Student: The target is an Inhibitor I9 domain-containing protein from a candidate division KSB1 bacterium.

Target sequence: MKRIYFILPLCLSLLMCSPQHKNETDNAVQKLDPRLRMVLQRPEQTAADTPLEVLIKFKAPLTPEQRAELANAGVNVQTTLGTIATATLARAAVLPAAKLDFVVYLEYAKEQKIAPDPVP

Starting binder: SDAAEQMRFQIDFIKENRSKFSKEMRKEIDDYEKKLKAILAEAGSLSEDEVDRRFIKLMQELDEKTRDAPRGDRALVLALLEAGVEEYANQ

Folding the sequences together gives this model.
Amino acid sequence: MKRIYFILPLCLSLLMCSPQHKNETDNAVQKLDPRLRMVLQRPEQTAADTPLEVLIKFKAPLTPEQRAELANAGVNVQTTLGTIATATLARAAVLPAAKLDFVVYLEYAKEQKIAPDPVP
Amino acid sequence: SDAAEQMRFQIDFIKENRSKFSKEMRKEIDDYEKKLKAILAEAGSLSEDEVDRRFIKLMQELDEKTRDAPRGDRALVLALLEAGVEEYANQ
Repeated sequence: MKRIYFILPLCLSLLMCSPQHKNETDNAVQKLDPRLRMVLQRPEQTAADTPLEVLIKFKAPLTPEQRAELANAGVNVQTTLGTIATATLARAAVLPAAKLDFVVYLEYAKEQKIAPDPVP
Repeated sequence: SDAAEQMRFQIDFIKENRSKFSKEMRKEIDDYEKKLKAILAEAGSLSEDEVDRRFIKLMQELDEKTRDAPRGDRALVLALLEAGVEEYANQ
């Protein structure tokens, strides 16, 4: 009897049948959702001080050491929920964050509708 | 079964965290919870493979439906789908 729980299709949707062990950049790019990949392909055209909002999946709940590694990579973790965190980071920090071994997946996060200035 | 236990953990997660979802997302989460309970109610008459398939399909549908949800809602959905599950790196 073989039962395999596909608990998060997110992990499976990023597990392409691609060659392993190419280089750190290719492995890191495979962890990014398509919207983040598009951001990395563009020159820095957005305002430099507009951080990206992301969701990050980890292999396990973060240790204090791993939180420090994220901060050193330029990731501002906001909220954690088990193995999921909300975070902000500069565009330039996306690949360094994705290169961390304990990071499984980064996903572009839609901004909350709580920004009152844009609401007419 | 392991799937049934996972589904019960997800139902408990929803109960514990329902108020944290936006009003719009709660409609989707309530529908998801109803479908989890339906699978659980039928689990005794289904093969384990069929329970697994229905559970996986249901999770995939929620994942797809909430892809563009606001950040807070999406984080809660991802946490829900992870609830009570070890990350399966390899076998």

Tutor: All structures and effects here come from computation, not experiment.

Student: Does Leu78Val in the binder compromise recognition of the target?

Tutor: Yes, recognition is predicted to suffer. Valine shortens a side chain in helix 4, but neither version has a reliable pose, so contacts cannot explain the drop.

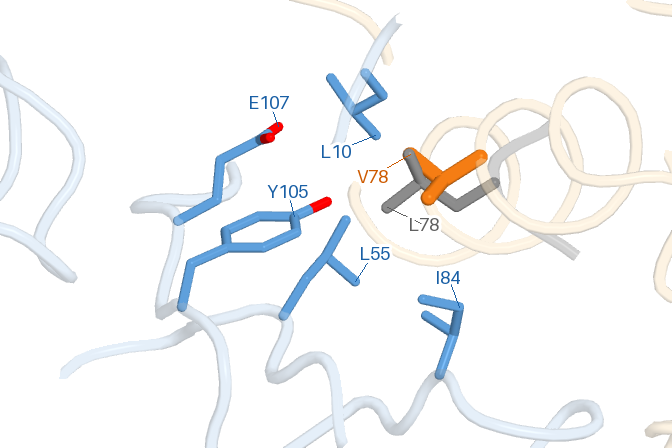
Leu78Val near target Leu55 and Ile84, with the old side chain gray, the new one orange and target residues blue. Dashes in these pictures mark polar contacts in a single prediction; the description keeps to bonds found in a majority of the models.

Student: I'm thinking about Arg67Asp/Ala69Met. Worth it?

Tutor: Probably not; binding is predicted to fall. The edits reverse a charge in helix 3 and enlarge a loop residue. Placement on the target stays uncertain, leaving the cause unclear.

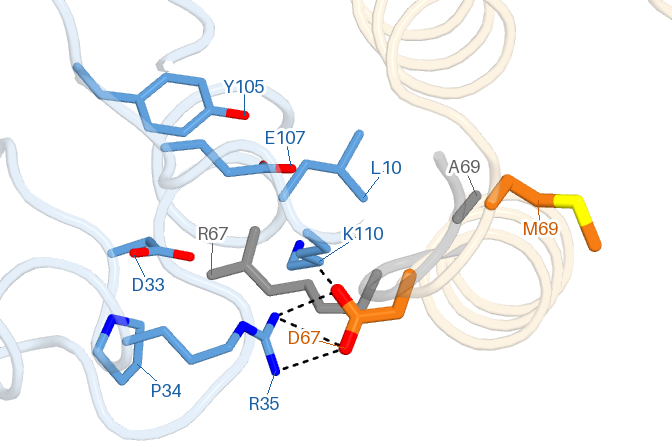
Arg67Asp/Ala69Met with target Asp33, Arg35 and Glu107.

Student: Tell me whether Arg71Phe/Asp73Gln gains or loses affinity.

Tutor: It loses predicted affinity. Helix 4 gives up two charges, but there is no trustworthy pose to interpret. The starting binder remains the best design so far.

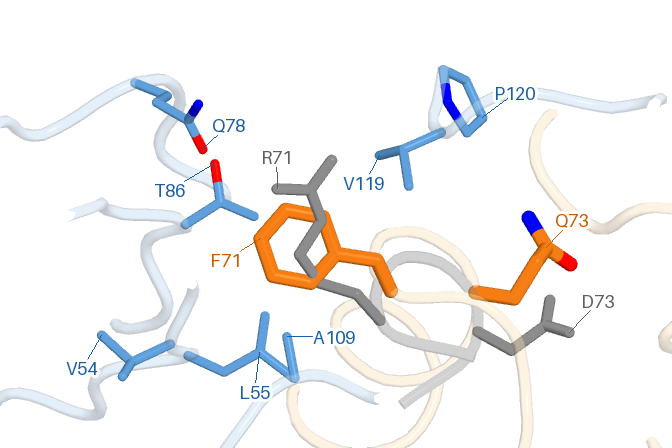
Arg71Phe/Asp73Gln with target Leu55, Thr86 and Ala109.

Student: Is Glu82Asp worth pursuing?

Tutor: Yes, it is predicted to bind better, and a credible pose emerges. In helix 4, Asp82 forms a salt bridge with target Lys57 and a hydrogen bond to target Thr83. The shorter side chain may hold its charge at a better distance for both. This becomes the best design so far.

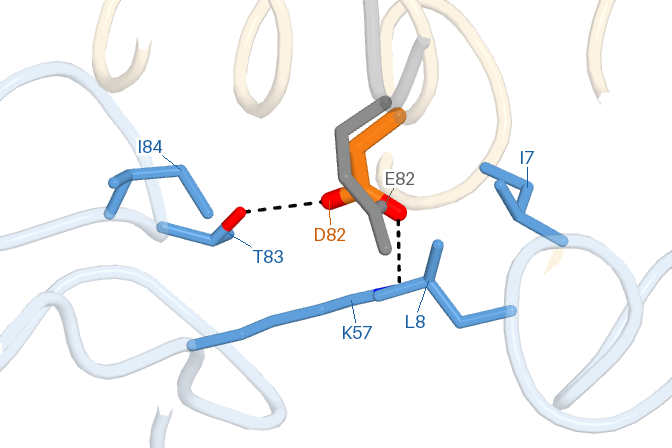
Glu82Asp with target Lys57 and Thr83.

Student: How does binding shift, if at all, with Glu86Ala?

Tutor: It doesn't shift appreciably in the predictions. Glu86, in helix 5, rests against target Pro61. Alanine makes no lasting contact and the pose moves, suggesting that contact is dispensable. The edit is not kept.

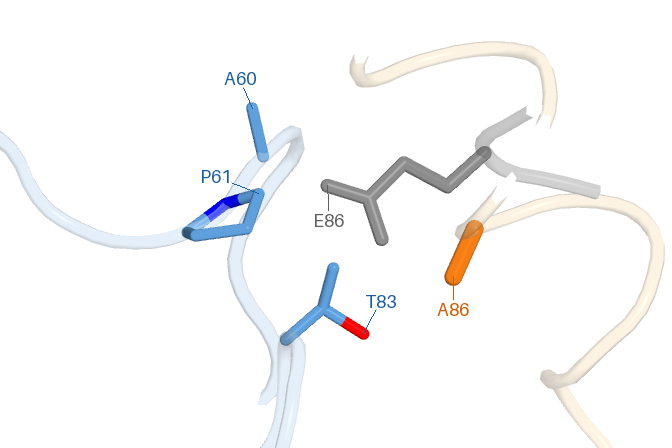
Glu86Ala with target Ala60 and Pro61.

Student: Does Gln60Lys weaken the interaction?

Tutor: No, the modelled interaction is essentially unaffected, although the binder repositions. Gln60, in helix 3, only grazes target Cys11, and lysine finds no steady partner, so little seems at stake. Gln60 stays.

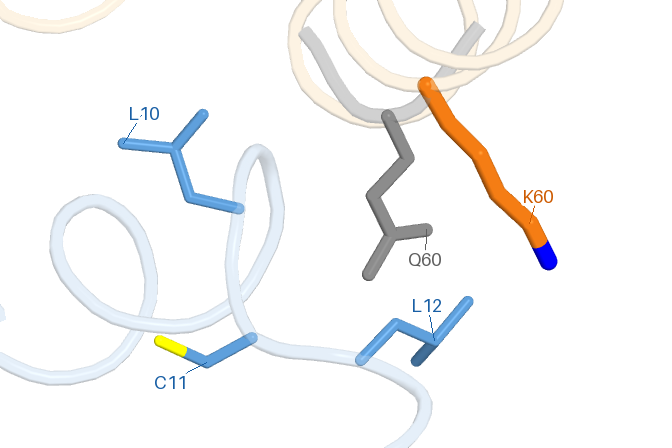
Gln60Lys with target Leu10, Cys11 and Leu12.

Student: Does Arg74Gln compromise recognition?

Tutor: Yes, severely, according to the predictions. Arg74, in helix 4, lies against target Leu55 and Glu107 and forms a salt bridge with the latter. Glutamine is shorter and neutral, and the pose becomes unreliable. Arginine's reach and charge probably both help anchor the binder.

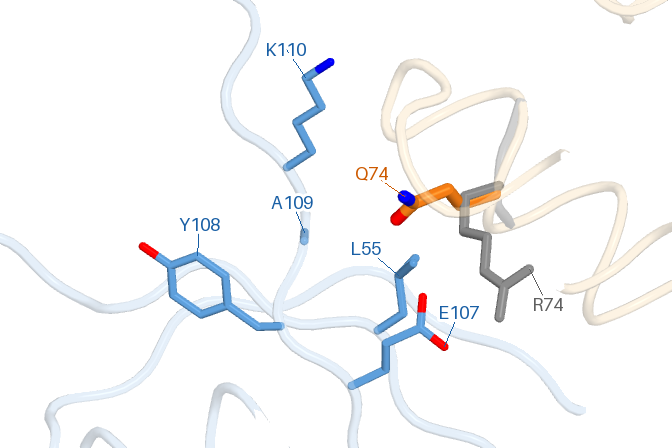
Arg74Gln, laid onto the earlier design's pose, with target Leu55 and Glu107.

Student: What about Arg71His/Ala79Phe? Worth it?

Tutor: Probably not; weaker binding is expected, with no dependable pose. Arg71 pairs with target Glu53, hydrogen-bonds to target Gln78 and packs against target Leu55, Thr86 and Ala109. Further along helix 4, Ala79 meets target Leu81. Histidine may fit poorly, or phenylalanine may crowd its neighbor; this trial cannot separate them.

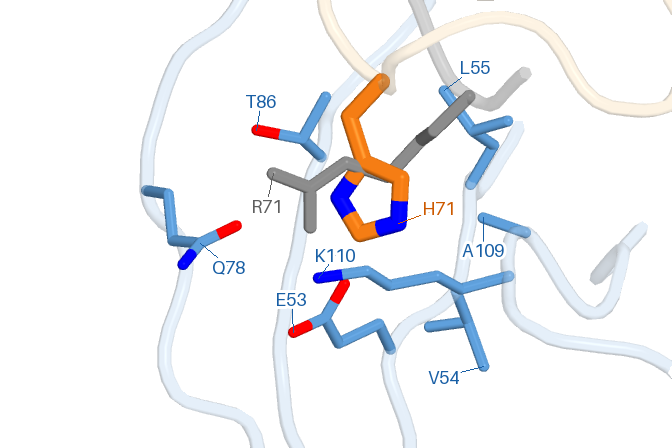
Arg71His with target Glu53, Leu55, Gln78 and Thr86.

Student: Does Asp2Trp gain or lose affinity?

Tutor: It loses affinity in the model, and its placement becomes uncertain. Asp2, in helix 1, makes a backbone hydrogen bond to target Arg3. Tryptophan could in principle make that too, so its bulk or the missing charge may be responsible.

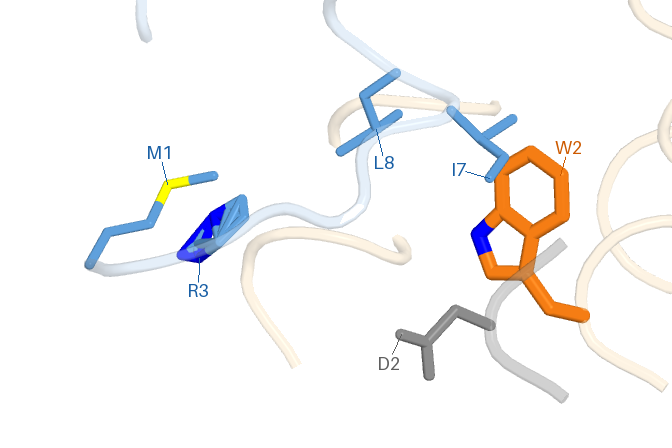
Asp2Trp with target Met1 and Arg3.

Student: Is Arg71Thr/Leu78Thr worth pursuing?

Tutor: No, it is predicted to bind far worse and has no convincing pose. Both original residues cover target Leu55, with Leu78 also touching target Ile84. Two small, polar threonines probably cover this greasy patch poorly, and Arg71's salt bridge goes too. Neither edit can be blamed alone.

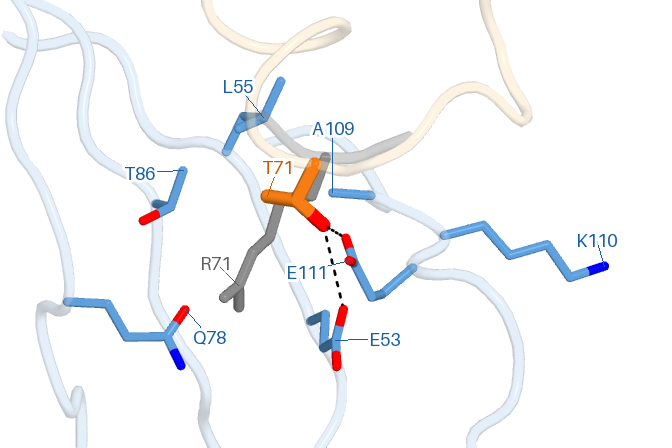
Arg71Thr with target Glu53, Leu55 and Thr86.

Student: Could you tell me how binding shifts with Arg67Asn?

Tutor: The prediction shifts downward, and the pose is no longer secure. Arg67 only brushes target Arg35, Tyr105 and Glu107, which hardly explains the loss. Its positive charge near Glu107 may matter.

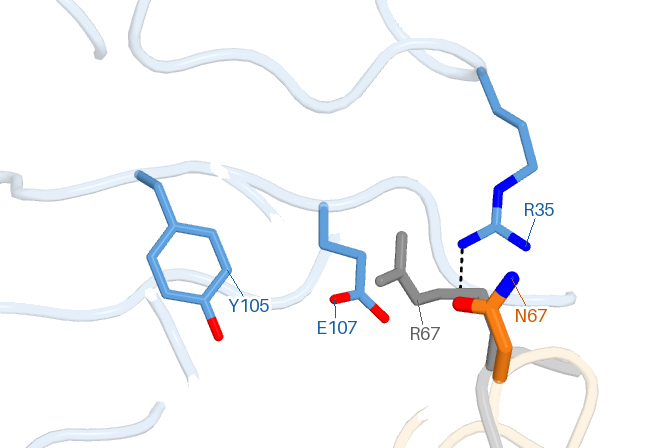
Arg67Asn with target Arg35, Tyr105 and Glu107.

Student: Does Gln6Ser/Leu81Met weaken the interaction?

Tutor: No, predicted binding is about level. The binder loses Gln6's hydrogen bond to target Arg3 and its own Leu81's packing against target Ile7. As the pose moves, Arg67 gains a salt bridge with target Asp33, perhaps compensating. Neither edit is kept.

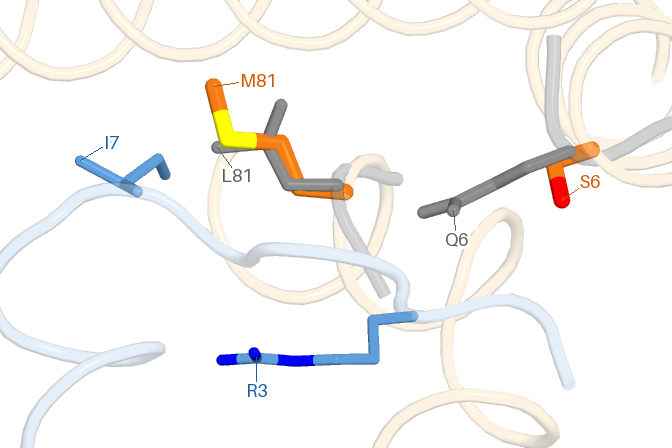
Gln6Ser/Leu81Met with target Arg3 and Ile7.

Student: Does Arg67His/Arg74Met compromise recognition?

Tutor: Yes, a large loss is predicted, with no reliable pose. Both arginines lie near target Glu107. Methionine could still pack against target Leu55 but cannot replace Arg74's salt bridge. That fits the earlier glutamine result, though losing Arg67 may contribute.

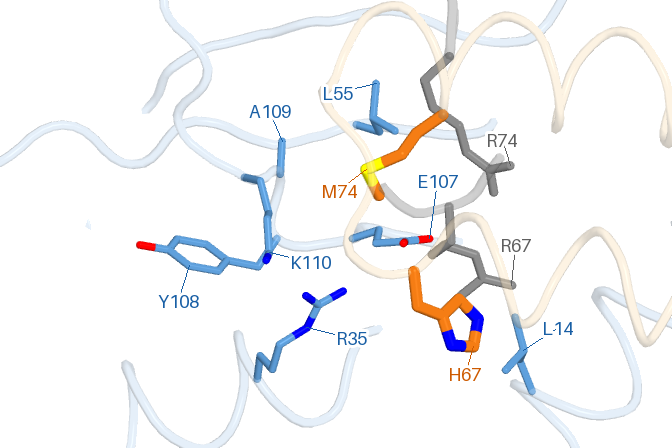
Arg67His/Arg74Met with target Arg35, Leu55 and Glu107.

Student: I'm considering Gln60Met/Ala79Met. Worth it?

Tutor: Probably not; computed binding falls sharply and the pose is in doubt. Gln60 has little contact and tolerates lysine, whereas Ala79 sits against target Leu81. Crowding at 79 would fit both this and the phenylalanine trial, but neither isolates it. The Glu82Asp binder is still the best design so far.

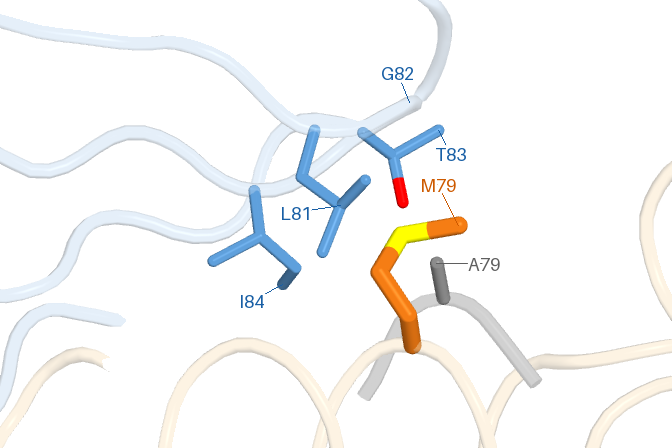
Ala79Met with target Leu81, Gly82 and Ile84.

Student: Tell me whether Asp52Glu/Arg71Ile gains or loses affinity.

Tutor: It gains a great deal of predicted affinity and becomes the best design so far. In helix 3, Asp52 skims target Arg3, while Glu52 has no steady contact. Ile71 gives up arginine's bonds to target Glu53 and Gln78 but still packs against target Leu55, Thr86 and Ala109. That patch may prefer a compact, nonpolar side chain over the rings or polar threonine tried earlier, though all came with second edits.

The pose also shifts. Arg67 gains a salt bridge with target Glu107, Arg74 loses its packing against that residue, and Leu78 reaches target Leu10. Neither edit can take sole credit.

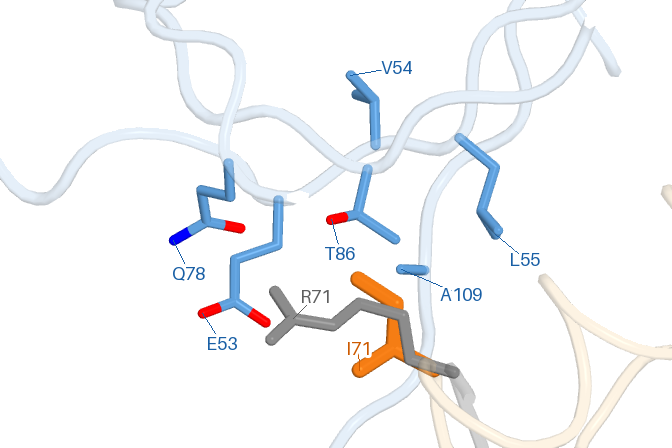
Arg71Ile with target Leu55, Thr86 and Ala109.

Student: Is Ala75Leu/Leu76Ala worth pursuing?

Tutor: Yes, better binding is expected, and both edits carry forward. In helix 4, Ala75 scarcely reaches the target, whereas Leu75 nestles against target Leu55, Thr79, Leu81, Ile84, Ala85 and Thr86. Shrinking Leu76 loosens its contact with target Leu81. In the shifted pose, binder Phe13 picks up that leucine, binder Leu81 meets target Ile7, and Leu78 leaves target Leu10. Filling a largely hydrophobic hollow plausibly helps, although the edits are only assessed together.

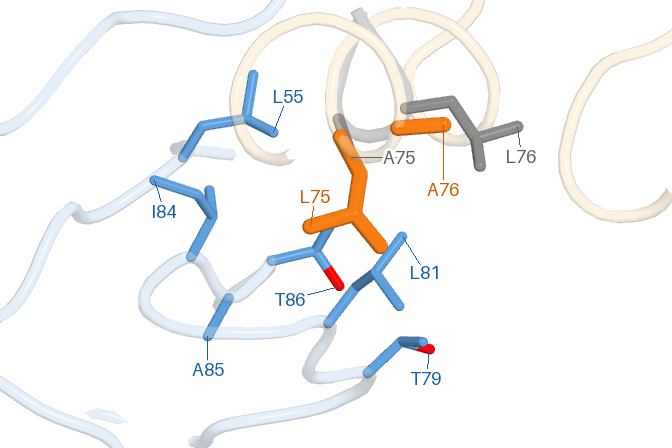
Ala75Leu/Leu76Ala with target Leu55, Thr79, Leu81 and Ile84.

Student: How does binding shift with Leu75Glu/Tyr88Phe?

Tutor: It shifts downward in the predictions. Glu75 keeps much of the packing and hydrogen-bonds to target Thr79, but loses target Ala85, while binder Leu81 loses target Ile7. In helix 5, Phe88 rests on target Lys2 as tyrosine does. Burying a charge among nonpolar residues is the likelier cost, though unproven. Both edits are dropped.

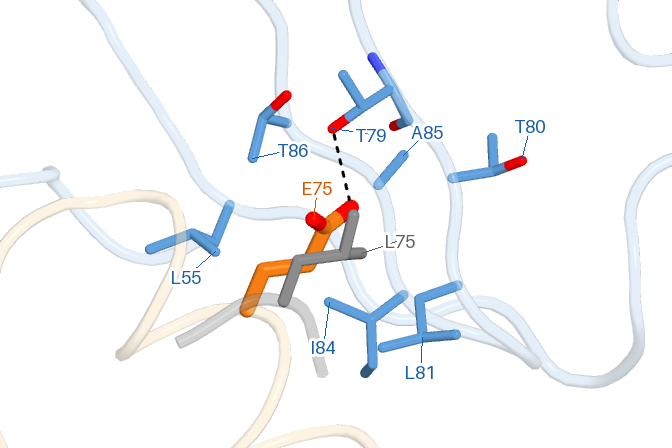
Leu75Glu with target Leu55, Thr79, Leu81 and Ile84.

Student: Does Gly84Gln/Glu86Pro weaken the interaction?

Tutor: No, the computed interaction is essentially unaffected, and neither edit is kept. Unlike glycine, Gln84 reaches from its loop to graze target Tyr5 and Phe6. Pro86 loses glutamate's faint contact with target Ala60, and binder Ala3 gains a backbone hydrogen bond to target Tyr5. These peripheral exchanges seem to count for little.

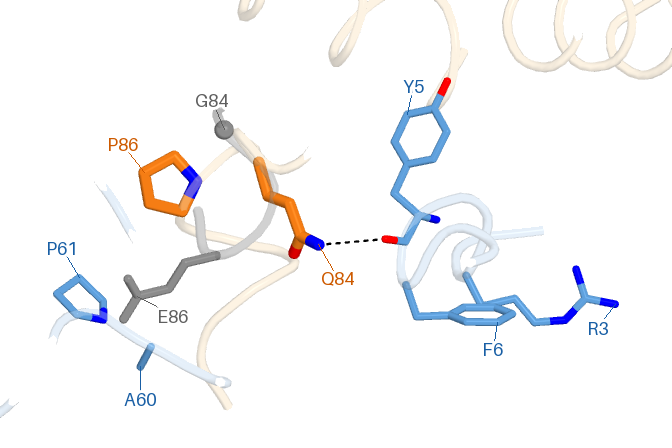
Gly84Gln/Glu86Pro with target Tyr5, Phe6 and Ala60.

Student: Which design is best overall?

Tutor: The one carrying Asp52Glu/Arg71Ile/Ala75Leu/Leu76Ala/Glu82Asp. It has a confident modelled interface and is predicted to bind far better than the start.

Final sequence: SDAAEQMRFQIDFIKENRSKFSKEMRKEIDDYEKKLKAILAEAGSLSEDEVERRFIKLMQELDEKTRDAPIGDRLAVLALLDAGVEEYANQ

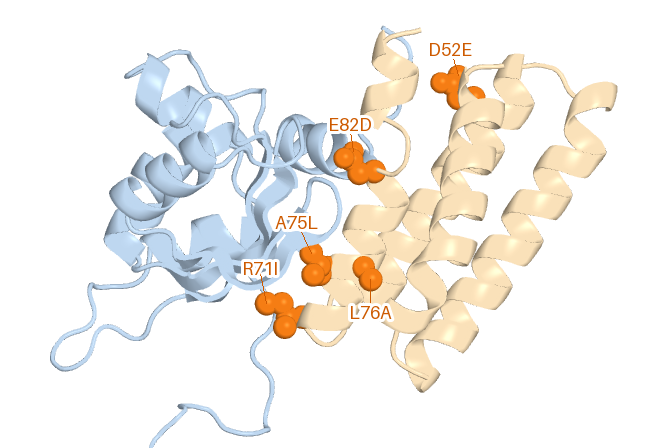
The final complex, with the target pale blue, the binder pale orange and side chains that differ from the start as orange spheres.

Student: What does this target want from a binder?

Tutor: The predictions favor a helix laying nonpolar side chains across the target's strands around Leu55, Ile84 and Thr86. Binder Ile71, Leu75 and Leu78 do this, while a small Ala79, helped by Phe13 and Lys20, meets target Leu81. Matched charges flank that core: binder Arg74 with target Glu107, the short Asp82 with target Lys57 and Thr83, and Asp68 with target Arg35. Keeping binder Arg67 and Asp2 is also favored, while positions 60, 84 and 86 look more forgiving.

Above all, the predictions argue against removing the binder's positive charge at 74. More tentatively, since the evidence comes mostly from paired edits, they disfavor burying a charge at 75, shrinking 78, placing rings or threonine at 71, and adding bulk at 79.